Editing a minibinder against a Burkholderiaceae type VI secretion protein

The target was a type VI secretion protein from Burkholderiaceae, possibly a single domain of it.

Target sequence: MTDFARKLATWCLTACIAASLGGCAMPSVLSFKGDKVKWDAMAFSASDDVNNNSPVAVDVVFVTDEAMLARIAELPASKWFAGRADLVSTFPKSIGYRSWEFVPGQHLDVPGDTFDRPRVAAAFVFANYAGPGAHRVRIEQFSGRLAVQLDDNTLSVSAVK

Starting binder sequence: QRKGRWVEVVFTEFDRDGERWTLRVHARYDPDADRYDLHAYATLADKPGPQVLLTAAQAAEILFN

In silico complex, binder last:
């Protein structure tokens, strides 16, 4: 009884493991919405008149799931900067960021490995301008070189050759 | 009276906790207050990425110690 039942259970467990491995490799699991961040570099440039001649904080934000994406995609920068510490503390696996602050006229080239090449549902740049506006740009490219331009009250992100 | 432009006034390296760092300080003259506004930060010297923002007192400690 025990030897037969053990052998039968072993065969059933083996079959379940094999089915699980096949299921884990299913195309639906591999089709999870995610892009690996493979930037070679990100260049930041602040104009001489940025943020009323004042330093401006800039966050590159990584969102790893769709629920968090829904929260961030319509969030203005002012609310992001006000709430970012609590948000990351509460949901450390769903959202992360890298932070800089630039003075007017400053330029910085950031190497791509600074971002640790995460797999993300989305990425954003927020700039903490004092003036009105959402000051949020969604990044659509996850490879190559990117440029972040900080003008008087306007944030933009573009590809660089 | 308009505030002046931001000018880099410190660019130097220092050692802290087994790592080589770069200290950078920018200053802007405020004529209404008759003082300088400061923006100070450190980054790793070999890997200039995320900043560690510093107070004026922290920057002074690095420069003069």

Nothing was measured in the lab: every structure and every effect described here was a computed prediction.

Candidate 1 changed the binder's Lys3 to Arg and Arg28 to Pro. Lys3, in a loop, had only grazed the target's Asn53, while Arg28, on the second strand, had hydrogen-bonded to that residue's backbone. The pair ranked far worse and was dropped. The model could not place the binder with confidence. Proline cannot donate that bond and fits poorly in a strand, which makes it the likelier cause, though neither edit was tested alone.

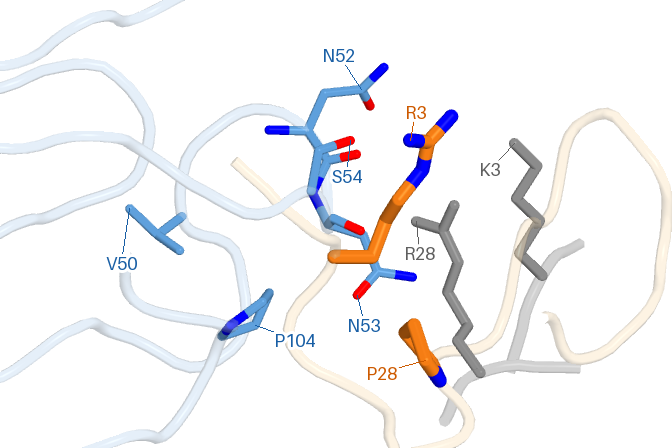
Arg28 to Pro and Lys3 to Arg, overlaid on the parent pose near target Asn53, Ser54 and Pro104, with old side chains gray, new ones orange and target residues blue. Only one of the repeated predictions is pictured each time, with dashes for its possible hydrogen bonds; a bond that most other predictions lack is treated as absent in the text.

Candidate 2 took His26 to Leu on the second strand, where the histidine had rested against the target's Val103. The edit was predicted to be strongly deleterious. Leucine scarcely reached Val103, and the binder shifted. Its Trp6 stopped packing against target Asn53, and its His39 and Gly49 lost their hydrogen bonds to Glu101 and Trp100. A flat ring may seat the binder here in a way that a branched side chain cannot.

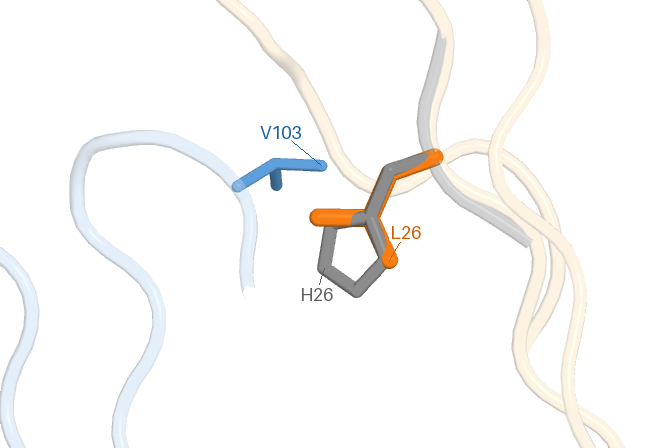
His26 to Leu beside target Val103, with the old binder overlaid on the new pose.

Candidate 3 carried Gln51 to Leu. This loop glutamine had lain against the target's Trp100 and hydrogen-bonded to the backbone of Glu101. By the model, the variant was much less likely to bind. No reliable pose emerged. Leucine is shorter, branched and unable to form that bond, so it may have been a poor fit along this target strand.

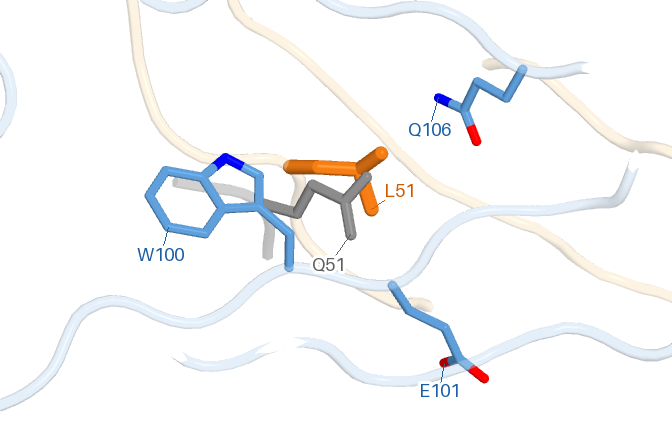
Gln51 to Leu with target Trp100, Glu101 and Gln106.

Candidate 4 changed Gln58 to Glu in the binder's helix, at a position with no lasting contact with the target. It ranked better and became the parent sequence. The glutamate made no steady contact either, so the interface did not explain the gain.

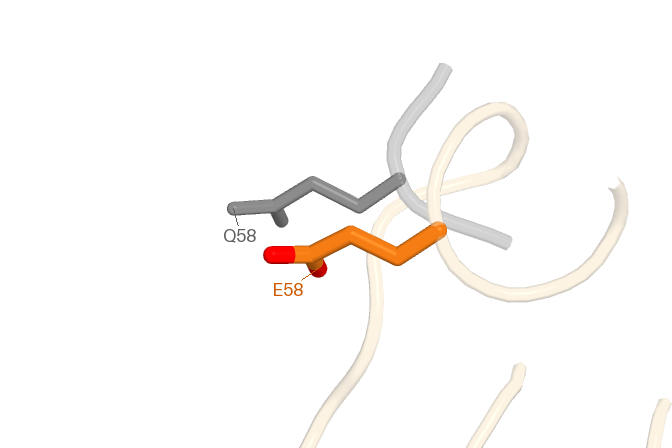
Gln58 to Glu, with no target residue close enough to be drawn.

Candidate 5 replaced the ring that lay on target Val103, changing His26 to Phe. This was predicted to be deleterious and was not kept. Phenylalanine packed against both Val103 and Gln106, but the pose moved and the binder's His39 again lost its bond to Glu101. Since leucine had also cost that bond, histidine's particular size and polarity probably helped hold the neighbouring strand in position.

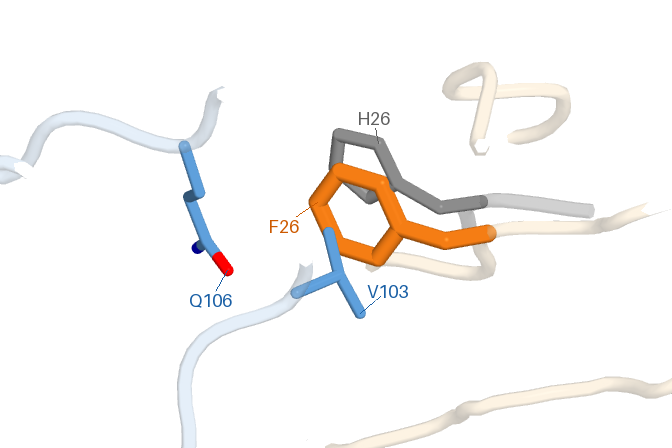
His26 to Phe with target Val103 and Gln106.

Candidate 6 took Pro50 to Ile, in a binder loop where the proline had leaned on Thr114 in a target helix. It ranked worse than the parent sequence. Isoleucine kept no consistent contact with the target, perhaps because proline's rigid ring had held the loop in a shape that reached the helix.

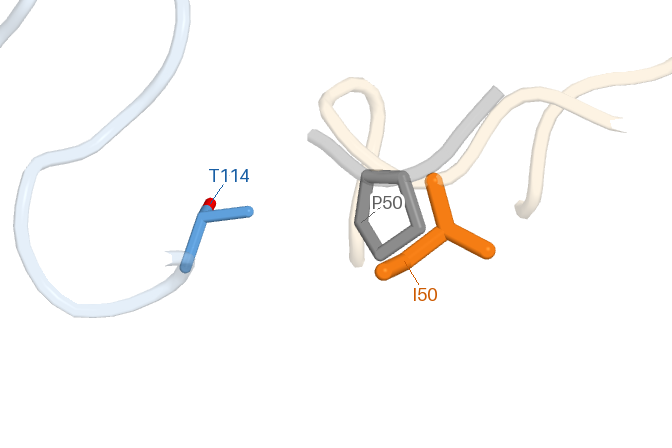
Pro50 to Ile near target Thr114.

Candidate 7 combined His39 to Tyr with Leu53 to Glu. His39, on the third strand, had packed against the target's Pro55, Glu101 and Val103 and hydrogen-bonded to Glu101, which the binder's loop residue Leu53 also touched. The model judged the variant far less likely to bind. It found no dependable placement. Tyrosine may have crowded the site, and the new glutamate may have repelled Glu101, but the two effects could not be separated.

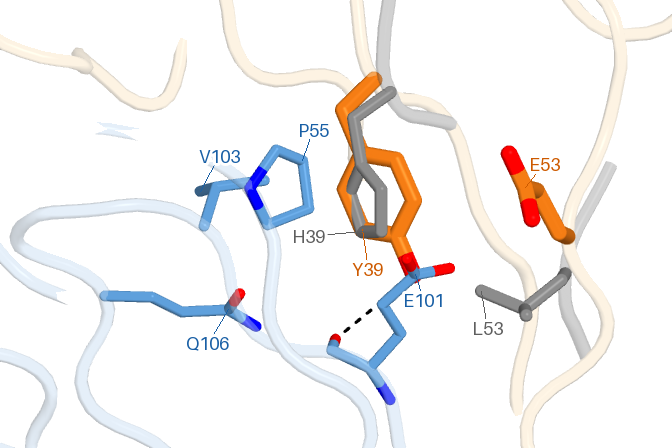
His39 to Tyr and Leu53 to Glu with target Pro55, Glu101, Val103 and Gln106.

Candidate 8 changed Lys47 to Pro, at a loop position that had only brushed the target's Asp113. The predicted effect was deleterious. Proline packed against target Pro111, and the binder's Gln51 gained contact with Glu101, so the new contacts did not account for the decline. Losing a positive charge near Asp113, or constraining the loop, may have outweighed them.

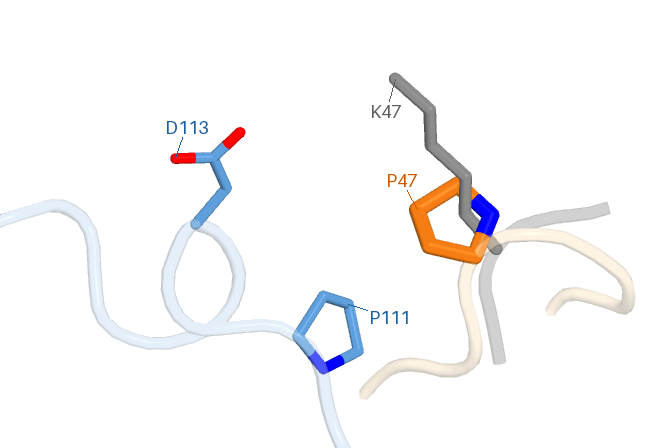
Lys47 to Pro with target Pro111 and Asp113.

Candidate 9 shortened the binder's Leu53, which had packed against target Glu101, to Val. The variant ranked far below the parent sequence. Valine hardly touched Glu101, suggesting that leucine's extra carbon was needed to reach the target's side chain.

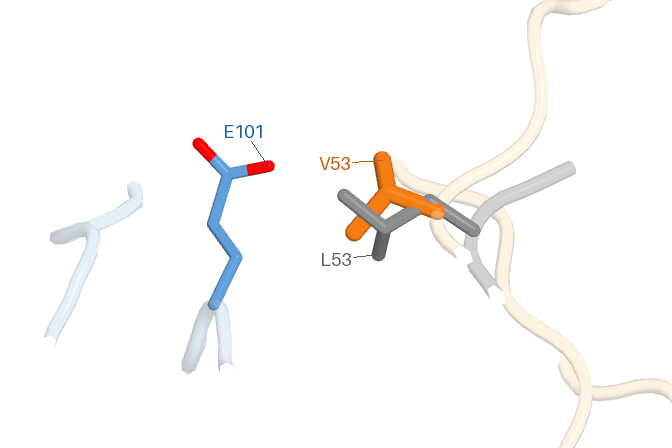
Leu53 to Val beside target Glu101.

Candidate 10 paired Arg28 to Lys with Leu53 to Phe. The arginine had bonded to the backbone of target Asn53, and the leucine had lain against Glu101. Together the edits were predicted to be highly deleterious. The pose was too uncertain to read contacts from. Lysine keeps the charge but has less reach than arginine, and phenylalanine is bulkier than leucine, so either could have contributed.

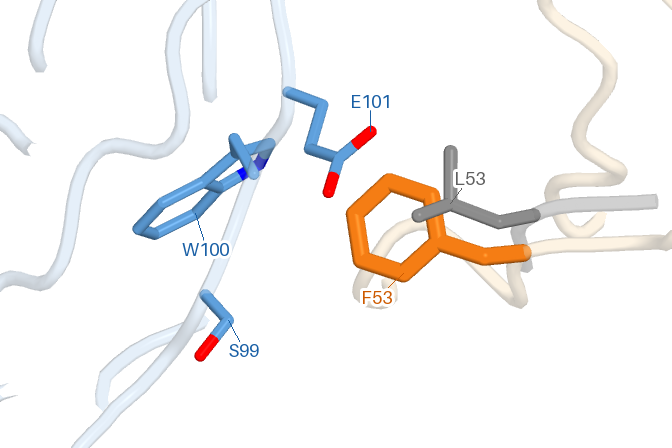
The Leu53 to Phe edit with target Ser99, Trp100 and Glu101.

Candidate 11 took Gly4 to Ser, in a loop whose backbone had hydrogen-bonded to the target's Asn53. The edit was predicted to be neutral, and the parent sequence kept glycine. Serine made the same bond, as might be expected of a main-chain contact with room for a small side chain.

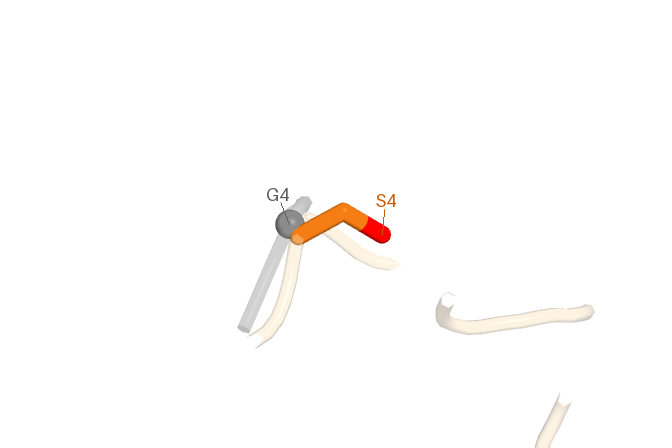
Gly4 to Ser, with no target residue near enough to be drawn.

Candidate 12 changed Tyr41 to Gln and Gln51 to Met. Tyr41, on the third strand, had packed against and hydrogen-bonded to the target's Gln106, while Gln51 had touched Trp100 and bonded to the backbone of Glu101. The pair was predicted to be beneficial and became the parent sequence, with Glu58 retained. In a shifted pose, Gln41 bonded to both Gln106 and the Glu101 backbone, Met51 packed against Trp100 and Glu101, and the binder's Pro48 gained contact with Asp113. Gln41 seemed to take over the backbone bond, leaving flexible methionine to cover the nonpolar surface, though neither edit could be credited alone.

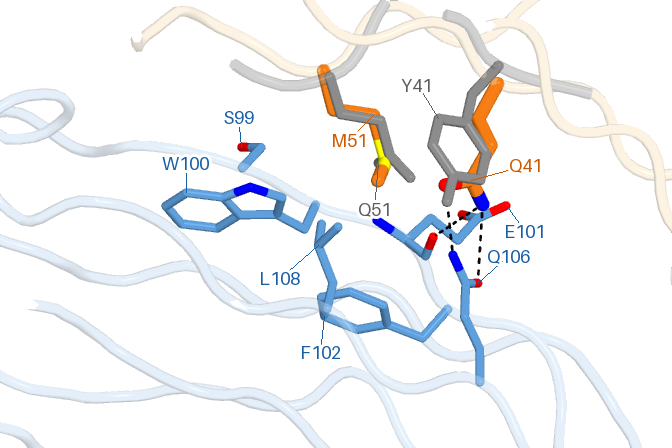
Tyr41 to Gln and Gln51 to Met with target Trp100, Glu101, Phe102 and Gln106.

Candidate 13 carried His26 to Tyr and Met51 to Leu. His26 had sat on target Val103, and Met51 had spanned Trp100 and Glu101. The result ranked far worse. Tyrosine reached Val103 and Gln106, while leucine held only Trp100. As the pose shifted, the binder's Pro48 left Asp113 and Thr114 for Leu108, and His39 lost its bond to Glu101. Both edits were suspect, since every replacement of His26 had broken that bond and leucine had already fared badly at position 51.

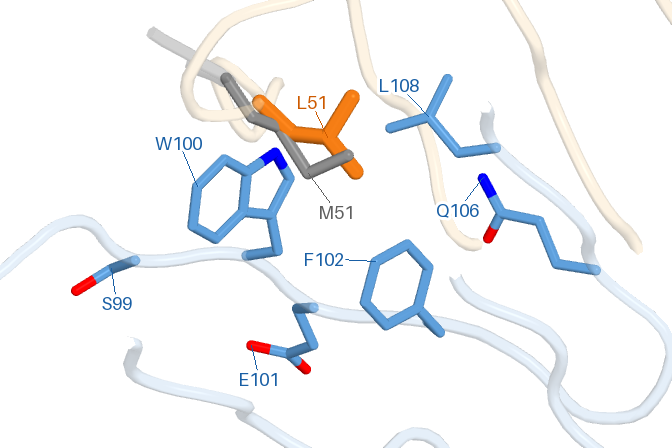
The Met51 to Leu edit with target Trp100, Glu101, Gln106 and Leu108.

Candidate 14 changed Arg28 to Tyr, replacing the side chain that had bonded to the backbone of target Asn53. This made binding less likely, by the model. Tyrosine made only glancing contact with Asn53, and the binder's Trp6 no longer packed on it. New bonds from the binder's Arg2 to Asn53 and Ser54 apparently did not compensate. A long, flexible hydrogen-bond donor seemed better suited to this target loop than a rigid ring.

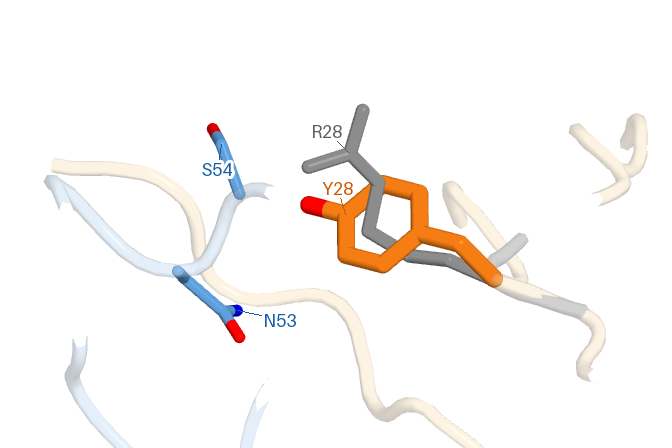
Arg28 to Tyr with target Asn53 and Ser54.

Candidate 15 made the single edit Leu53 to Phe, at the binder's contact with target Glu101. It ranked much worse than the parent sequence. The ring packed against both Trp100 and Glu101, so lost contact was not the explanation. Given the valine result, the position probably needed leucine's particular size and shape.

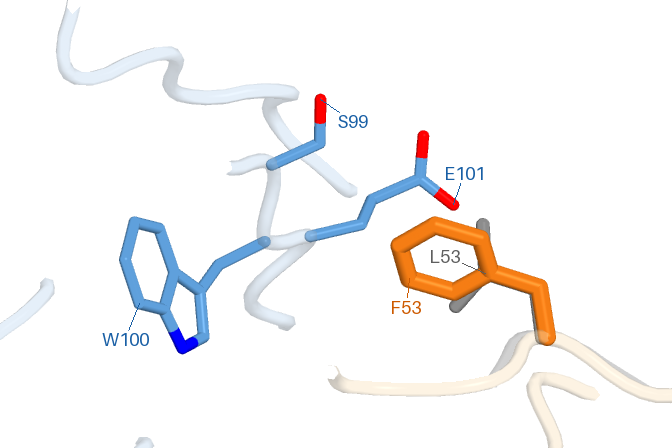
Leu53 to Phe with target Ser99, Trp100 and Glu101.

Candidate 16 took His39 to Glu. The histidine had nestled among the target's Pro55, Val103 and Glu101, hydrogen-bonding to the last. The predicted effect was severely deleterious. The binder moved, and Glu39 had no stable contact with the target. A carboxylate would likely repel Glu101 and make a poor substitute for a compact ring between two nonpolar residues.

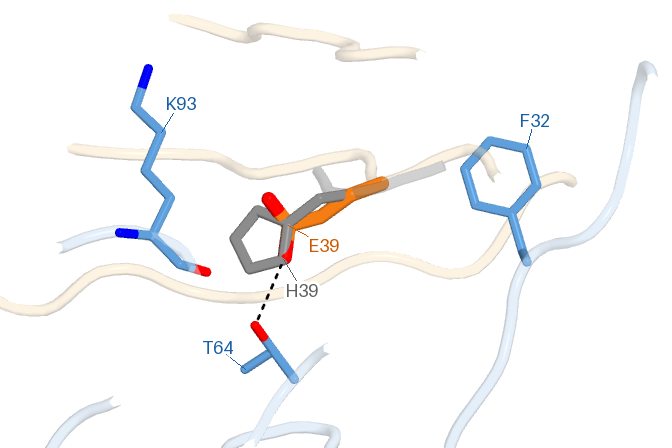
His39 to Glu with target Phe32, Thr64 and Lys93, the old binder overlaid on the new pose.

Candidate 17 changed Met51 to Glu, where methionine had covered the target's Trp100 and Glu101. By the model, the variant was far less likely to bind. Glutamate touched both residues and bonded to the Glu101 backbone, and the binder's Pro50 gained contact with Arg98. However, Gln41 lost both its hydrogen bonds and Pro48 left Asp113. The new side chain may have competed with Gln41 for the backbone while bringing negative charge close to Glu101.

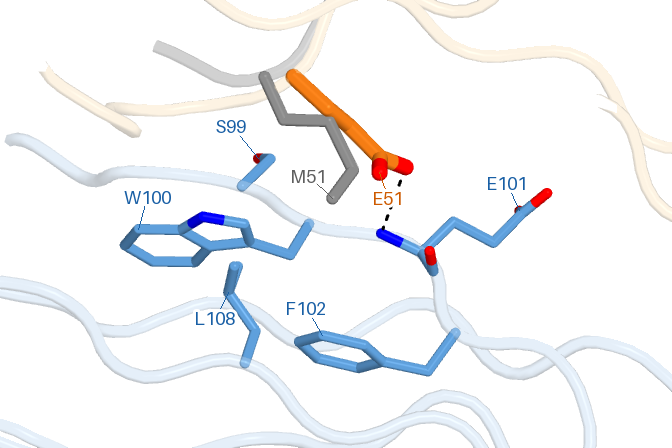
Met51 to Glu with target Trp100, Glu101, Phe102 and Leu108.

The best design was candidate 12, which carried Tyr41 to Gln, Gln51 to Met and Gln58 to Glu. It ranked far better than the starting binder, and its interface was predicted with confidence.

Final binder sequence: QRKGRWVEVVFTEFDRDGERWTLRVHARYDPDADRYDLHAQATLADKPGPMVLLTAAEAAEILFN

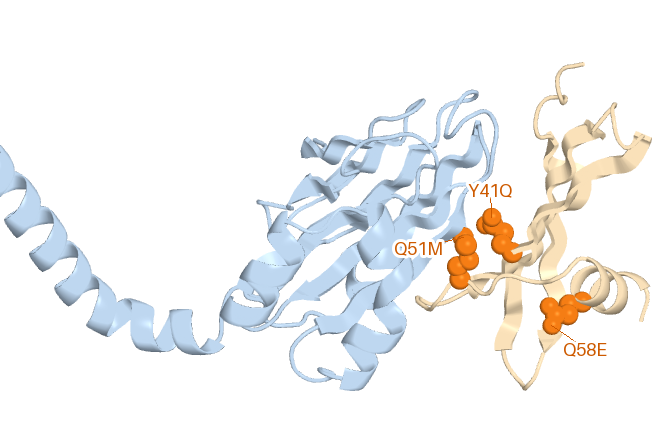
The whole final complex, with the target pale blue, the binder pale orange and the side chains that differ from the start as orange spheres.

Around the target's Glu101 and Val103, the predictions favored histidine at binder position 39 to bond to Glu101, another at 26 against Val103, and leucine at 53 for a close nonpolar fit. They also favored the pairing of a polar Gln41, bonded to Gln106 and the Glu101 backbone, with an unbranched, uncharged Met51 over Trp100. At the target's Asn53 loop, the model preferred Arg28 as a hydrogen-bond donor and accepted either glycine or serine at position 4. The binder's Trp6, never edited, bonded to that loop and packed against Asn53, Pro55, Val103 and Pro104. Near the target's Asp113 and Thr114, where Pro48 packed, the predictions favored keeping Lys47 and Pro50, and away from the interface they favored Glu58.

The predictions argued against acidic side chains facing Glu101, leucine at 26 or 51, larger rings at 26, and a smaller or bulkier residue at 53. Added contacts often came with a worse ranking, and the model generally preferred side chains that left the hydrogen bonds to Glu101 and Asn53 intact.